Substitutions in a minibinder against PhoB

The binder covers the exposed face of a helix near the N terminus of PhoB, the bacterial phosphate regulon transcriptional regulatory protein, along with neighboring loops. This surface has an acidic loop at one end and, at the other, a patch of leucine and methionine side chains bordered by a glutamate. The binder, 86 residues long, lays its β-sheet across it.

Target sequence: MAERILVIEDDPSILRGLQLNLGMEGYTVRSASDGETGLQLARTERPDLVVVDVMLPRMGGLEVIREIRKEDPELPILILSAKNQETDKVAGLQLGADDYLGKPFGLKELLARIDALLRRRRARGEGAQPKAIRRAGAIELDLDARRALVDGRALELTSREFDLLAFFVTHPDRVYSREQLMEAVWGSRYFGTARTVDNFVARLRAHIGDDAEQPRHLETVRGIGYRFNV

Starting binder sequence: MEILKTAKATAKNEKTGTTYNLELLLTERSASVLFLRPKGLGYAVFIPDEELEKVLNGTEEELREIAKKYYEEYEPILEKEEKALQ

This is the structural model for those sequences.
């Protein structure tokens, strides 16, 4: 299982180089050339580590760090900084980055710092819990404890019911087909039918007090699939 | 950020038969040489600051020679990684 790295860097000489070298070391790499796109990917792709340049167009790297830390206090963040930007290095570390790497940098040093941060994440990540809590409207999930609350009341969900609800809560406001939901929750080798998804959505609606005709959360998008509204 | 110069070359590892497309990139703040394979992952080397003025002032042919020199230096590493993928 390859660890996923998000690189946020607008210099194409550096960005392409990082993609190639990290890819050769076996990491899965996603990249962005500006801070706003990078922040969006950090939220949606859930990387195992972020490498962020301080100097980015529009939304700078320091702002990206601040925004990530509002939602994920433990995601490893490595700052790329220019040699003469000590104040930005200090500010980034104070905002919650975990380490920095000065440009120009050697491949050996880059890989050593990334590996150290990922090893630290794995050591801390056994039972790490703050980012396992998800909230969407009246619904609160604890992904690690596999517990769900609606308006503060605990729900008694089967394991598969929890998995489907967790998928929706963590992927709101997007329409998923029955086939996509089947693959995401039951897996690509499951031999059930799309009707299985319909049955489970009906069960979830009953658990959370949702009405198929006037849904607050689980909307049927006729002819297409289902959407979770926050 | 804008790419200020590029240079492209090819290099072949005579021992393995692998051909790499070499691409030197210069921006206003950095330079790199990419070693790209037609059907696989590539590799990159970042050019040290001390050499950036040489790259900025170089002709296209001089840049190709720089890329080839970096390829020659890293060829043993590339060869090792090729074997690991087999």
């Amino acid at each position: 299982m390859a660890e996923r790295i998000l690189v946020i860097e607008d210099d194409p000489s550096i960005l392409r180089g990082l993609q190639l070298n990290l890819g050769m070391e076996g990491y899965t790499v996603r990249s962005a050339s500006d801070g706003e796109t990078g922040l969006q990917l950090a939220r949606t792709e859930r990387p195992d580590l972020v490498v962020v340049d301080v100097m980015l167009p529009r939304m700078g790297g320091l702002e990206v760090i601040r925004e990530i830390r509002k939602e994920d206090p433990e995601l490893p963040i490595l700052i790329l900084s220019a040699k003469n930007q000590e104040t930005d290095k200090v500010a980034g570390l104070q905002l919650g980055a975990d380490d920095y790497l000065g440009k120009p940098f050697g491949l050996k040093e880059l890989l050593a710092r990334i590996d150290a941060l990922l090893r630290r994440r794995r050591a801390r990540g056994e039972g790490a819990q703050p980012k396992a809590i998800r909230r969407a409207g009246a619904i609160e999930l604890d992904l690690d404890a596999r517990r769900a609350l609606v308006d503060g009341r605990a729900l008694e969900l089967t394991s598969r019911e929890f998995d489907l609800l967790a998928f929706f809560v963590t992927h709101p406001d997007r329409v998923y087909s029955r086939e996509q939901l089947m693959e995401a929750v039951w897996g690509s080798r499951y031999f059930g039918t799309a009707r299985t998804v319909d049955n489970f959505v009906a069960r979830l609606r009953a658990h959370i007090g949702d009405d198929a005709e006037q849904p607050r959360h689980l909307e049927t998008v006729r002819g297409i699939g289902y959407r979770f509204n926050v | 950020m804008e790419i200020l110069k590029t240079a492209k070359a090819t290099a072949k590892n005579e021992k393995t038969g692998t051909t790499y497309n070499l691409e030197l990139l210069l921006t206003e703040r950095s330079a790199s040489v990419l070693f790209l394979r037609p059907k696989g992952l590539g590799y990159a080397v970042f050019i040290p600051d001390e050499e950036l003025e040489k790259v900025l002032n170089g002709t296209e042919e001089e840049l190709r020679e720089i890329a080839k020199k970096y390829y020659e230096e890293y060829e043993p590493i590339l060869e090792k990684e090729e074997k690991a993928l087999q």

All structures and effects on binding described here come from computation, with none measured. Each step makes one substitution in the template, meaning the best design so far.

The first step puts leucine in place of Gly42, a residue in the binder's fourth strand that only grazes Leu20 and Met24 of PhoB. The calculation strongly disfavors it and yields no reliable bound arrangement. There may be too little room for a side chain so close to the target helix.

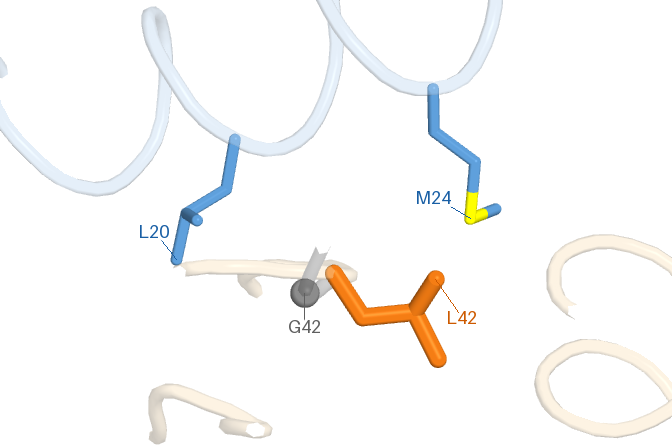
Leucine (orange) in place of binder Gly42 (gray), overlaid on the template's pose, with target Leu20 and Met24 in blue. Throughout, dashed lines are the polar contacts of just the one model drawn; some don't hold up in repeat predictions, and the text doesn't count them.

Next comes aspartate in place of Glu28, in a binder loop, where the glutamate has no lasting contact with the target. This is predicted to be severely damaging, and the binder can no longer be placed with confidence. The contacts do not explain why.

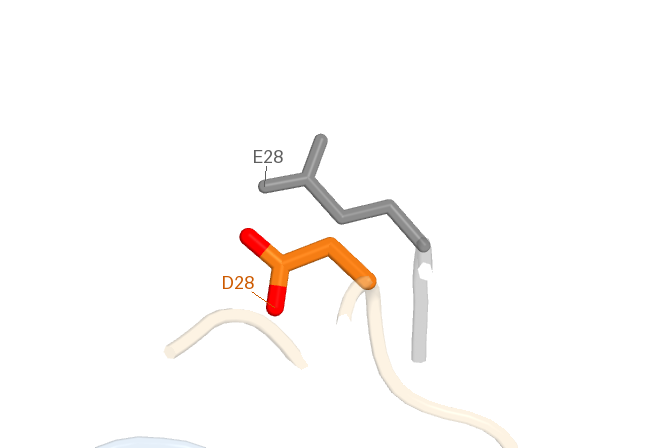
Aspartate in place of binder Glu28, overlaid on the template's pose, with no target residue near enough to show.

In the fourth strand, the binder's Tyr43 rests against target Leu107. With serine in place of Tyr43, predicted binding is much weaker. No convincing complex forms in the model, perhaps because serine is too short to reach the leucine.

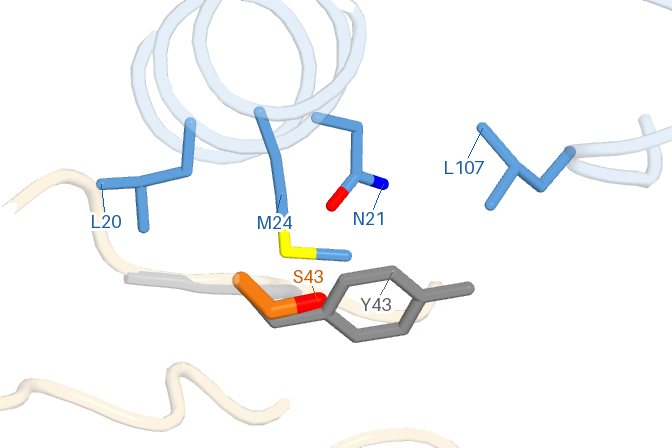
Serine in place of binder Tyr43, overlaid on the template's pose, with target Leu20, Asn21, Met24 and Leu107.

Arginine in place of Tyr43 alters the same contact with target Leu107. The calculation strongly favors this variant, which becomes the template. Arg43 lies against PhoB's Met24 and Leu107, hydrogen bonds to the backbone of its Asn21 and forms a salt bridge with its Glu25. Binder Leu41 also gains contact with Met24. Arginine probably suits the site because its long stem can cover the nonpolar patch while its charged tip reaches the polar rim.

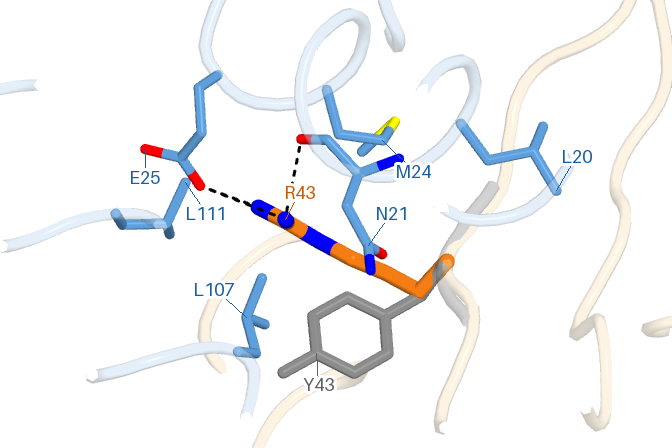
Arginine in place of binder Tyr43, with the earlier binder overlaid on the new pose, near target Asn21, Met24, Glu25 and Leu107.

The following step puts lysine in place of Leu34, which sits in the binder's third strand against target Arg16 and Leu20. The substitution is predicted to be deleterious. Lysine keeps only the Leu20 contact, and binder Glu23 and Leu25 also lose hold of Arg16, although new contacts appear with target Pro12, Ser13 and Met24. The added positive charge may push the arginine away.

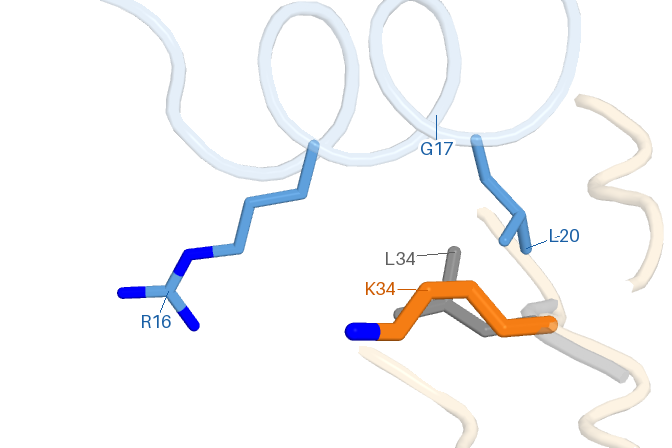
Lysine in place of binder Leu34, with target Arg16, Gly17 and Leu20.

Glu81, in the binder's second helix, lies near the similarly charged Glu25 of PhoB in the template. Aspartate in place of Glu81 is predicted to be beneficial and is carried forward alongside Arg43. Asp81 nestles against target Met24, and its shorter side chain plausibly allows this packing while easing repulsion from Glu25.

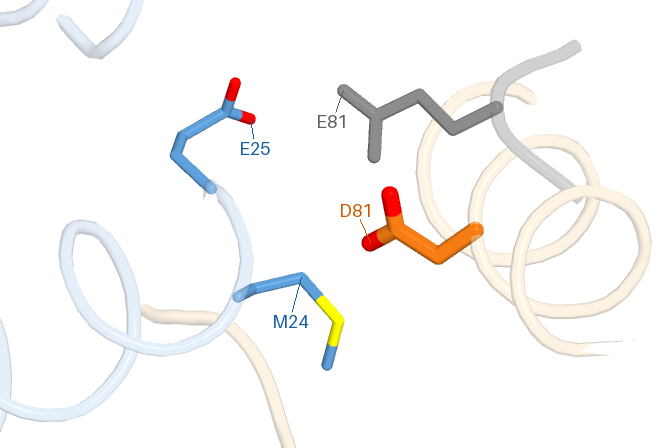
Aspartate in place of binder Glu81, with target Met24 and Glu25.

Farther along that helix, methionine goes in place of Ala84, which makes no consistent contact with PhoB. The predicted effect is neutral, so the template keeps alanine. The methionine merely brushes target Met24, apparently burying too little surface to matter.

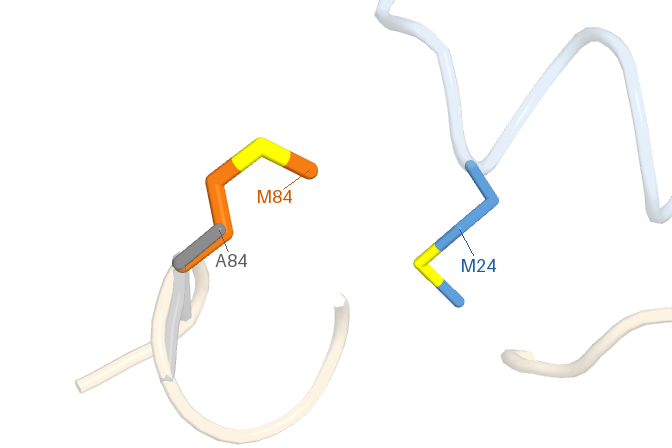
Methionine in place of binder Ala84, with the earlier binder overlaid on the new pose, beside target Met24.

The binder's Gly42 now lightly touches target Leu20, Asn21 and Met24. Lysine in place of Gly42 is predicted to be very harmful, leaving the binder without a well-defined position on PhoB. As with leucine, crowding is a likely cause.

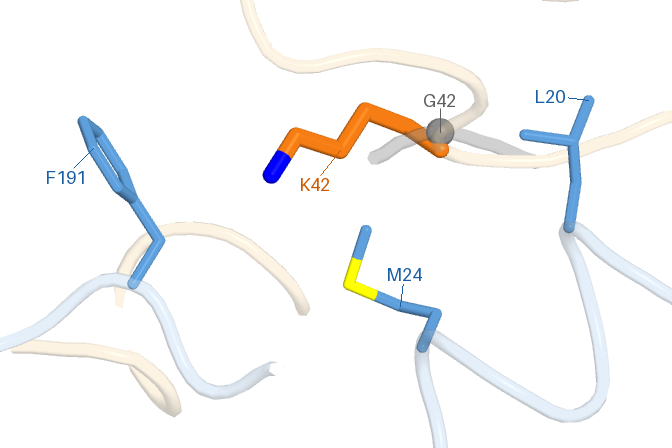
Lysine in place of binder Gly42, overlaid on the template's pose, with target Leu20, Met24 and Phe191.

Proline in place of Arg43 changes the binder residue that engages target Asn21, Met24, Glu25 and Leu107. Predicted binding is far weaker, and the model settles on no dependable pose. Proline lacks the reach of arginine or tyrosine, and its ring may also distort the strand.

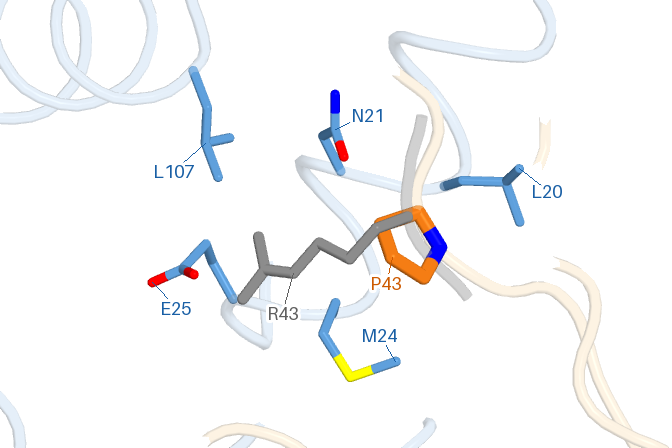
Proline in place of binder Arg43, overlaid on the template's pose, with target Asn21, Met24, Glu25 and Leu107.

In the second strand, binder Glu23 forms a salt bridge with target Arg16. Glutamine in place of Glu23 is predicted to be tolerated, with no gain to carry forward. It makes only glancing contact with Arg16, which suggests that the salt bridge contributes little, as is common for ion pairs exposed to water.

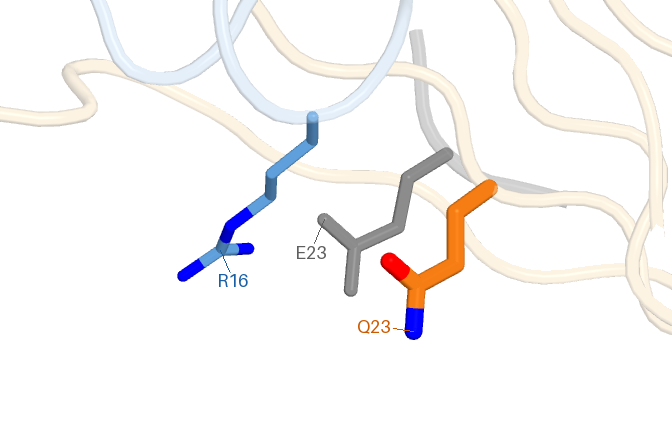
Glutamine in place of binder Glu23, with target Arg16.

Another step puts glutamate in place of Gly42, where the binder skims target Leu20, Asn21 and Met24. This is heavily disfavored by the calculation. Glu42 presses against Leu20, while binder Leu36 loses its own contact with that residue. Since nonpolar, positive and negative replacements all fare badly, the position probably depends on glycine's small size or backbone flexibility.

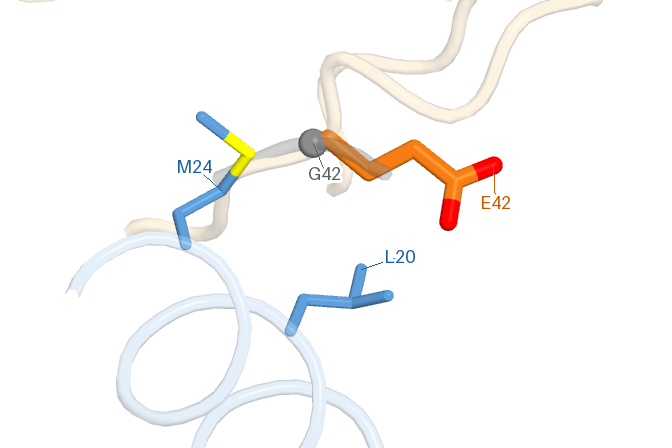
Glutamate in place of binder Gly42, with target Leu20 and Met24.

Ser32, in the binder's third strand, sits against target Ser13, joined to it by hydrogen bonds involving both backbone and side chain. Leucine in place of Ser32 is predicted to be harmless but no better, and serine stays. The leucine gives up those bonds and packs against target Ser13 and Ile14. Binder Phe46 trades target Gly17 for Lys103 and Pro104, binder Asp49 gains a salt bridge to target Lys83, and binder Leu25 parts from target Arg16. The gains and losses seem to cancel.

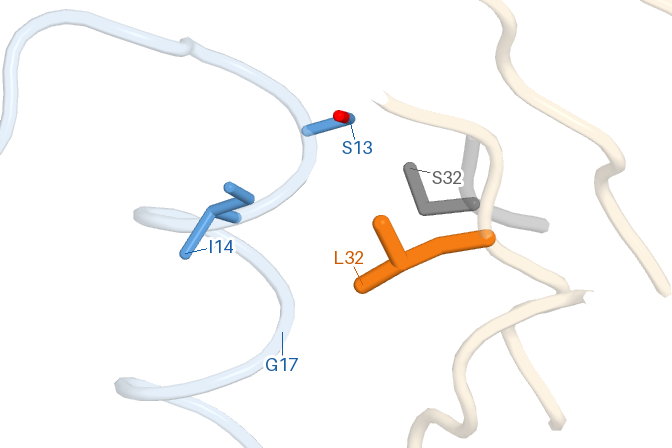
Leucine in place of binder Ser32, with target Ser13, Ile14 and Gly17.

Aspartate in place of Glu23 shortens the binder side chain that pairs with target Arg16. Predicted binding is essentially unchanged, and the template remains as it is. Asp23 has no persistent target contact, and binder Leu25 also slips off Arg16. Like the glutamine result, this implies that the salt bridge is dispensable.

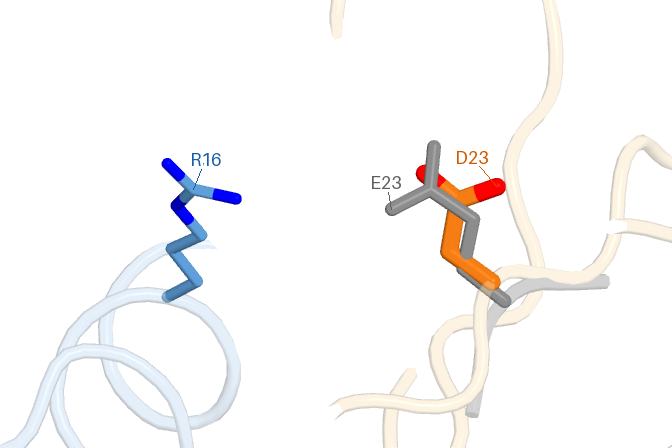
Aspartate in place of binder Glu23, with target Arg16.

Back in the second helix, alanine goes in place of Asp81, which leans on target Met24. The calculation disfavors the substitution. Alanine scarcely reaches the methionine, so removing the negative charge near target Glu25 apparently does not make up for the lost packing.

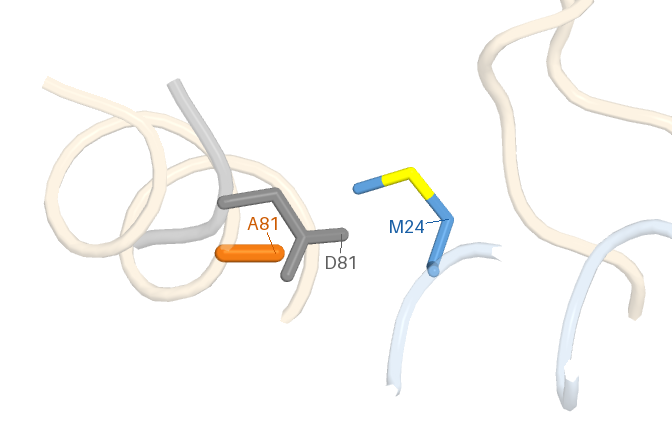
Alanine in place of binder Asp81, with target Met24.

At the binder's N terminus, Met1 lies along target Asp10, Asp11 and Pro12. Tyrosine in place of Met1 is predicted to be harmful. Tyr1 keeps the Asp11 contact and forms a hydrogen bond between its backbone and that of Asp10, while binder Thr27 gains contact with target Ser13. Packing against Asp10 and Pro12 is lost, however, perhaps because a rigid ring follows this loop less well than flexible methionine.

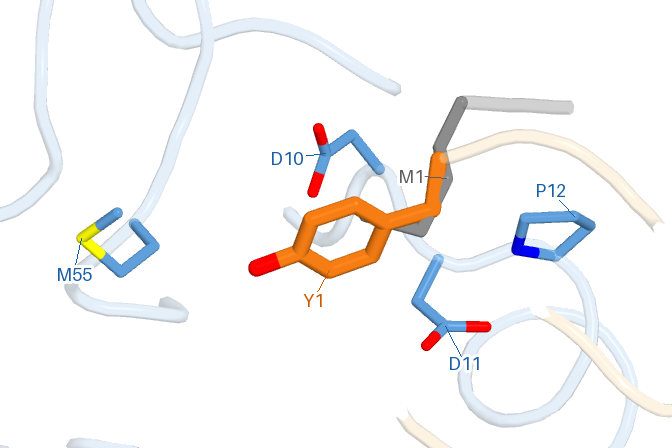
Tyrosine in place of binder Met1, with target Asp10, Asp11, Pro12 and Met55.

The best design of the series has arginine in place of Tyr43 and aspartate in place of Glu81. Its predicted binding is much stronger than that of the starting design, and its interface is modelled with confidence.

Final binder sequence: MEILKTAKATAKNEKTGTTYNLELLLTERSASVLFLRPKGLGRAVFIPDEELEKVLNGTEEELREIAKKYYEEYEPILEKDEKALQ

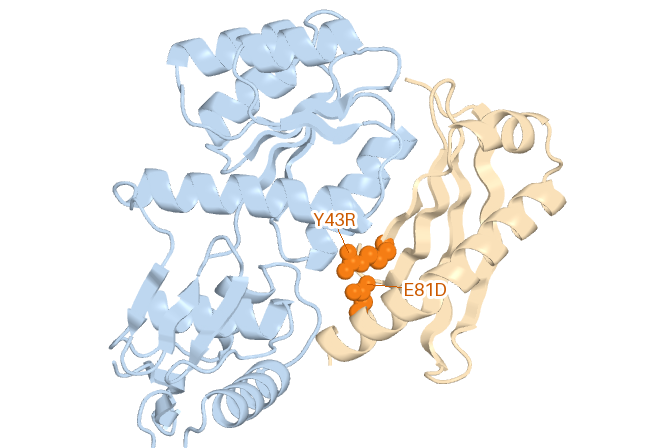
The final complex, with PhoB in pale blue, the binder in pale orange and the substituted Arg43 and Asp81 side chains as orange spheres.

For this target, the predictions favor a binder that fits closely around PhoB's Met24, Glu25 and Leu107. Binder position 43 does best with arginine, which offers both nonpolar length and a positive tip, and poorly with serine or proline. Position 42 favors glycine over every larger residue tried. At position 81, aspartate is preferred to glutamate and alanine, probably because it reaches Met24 without crowding Glu25.

Elsewhere on the binder, the predictions favor leucine over a positive charge at position 34, beside target Arg16, and methionine over tyrosine at position 1. Glu28 is best retained despite its lack of steady contact, whereas positions 23, 32 and 84 accept the substitutions tried without gain. The modelled interface also rests on positions left untested: polar Thr27, Arg29 and Ser30 of the binder meet the target's acidic loop, while its nonpolar Leu36, Ala44 and Phe46 cover the target helix.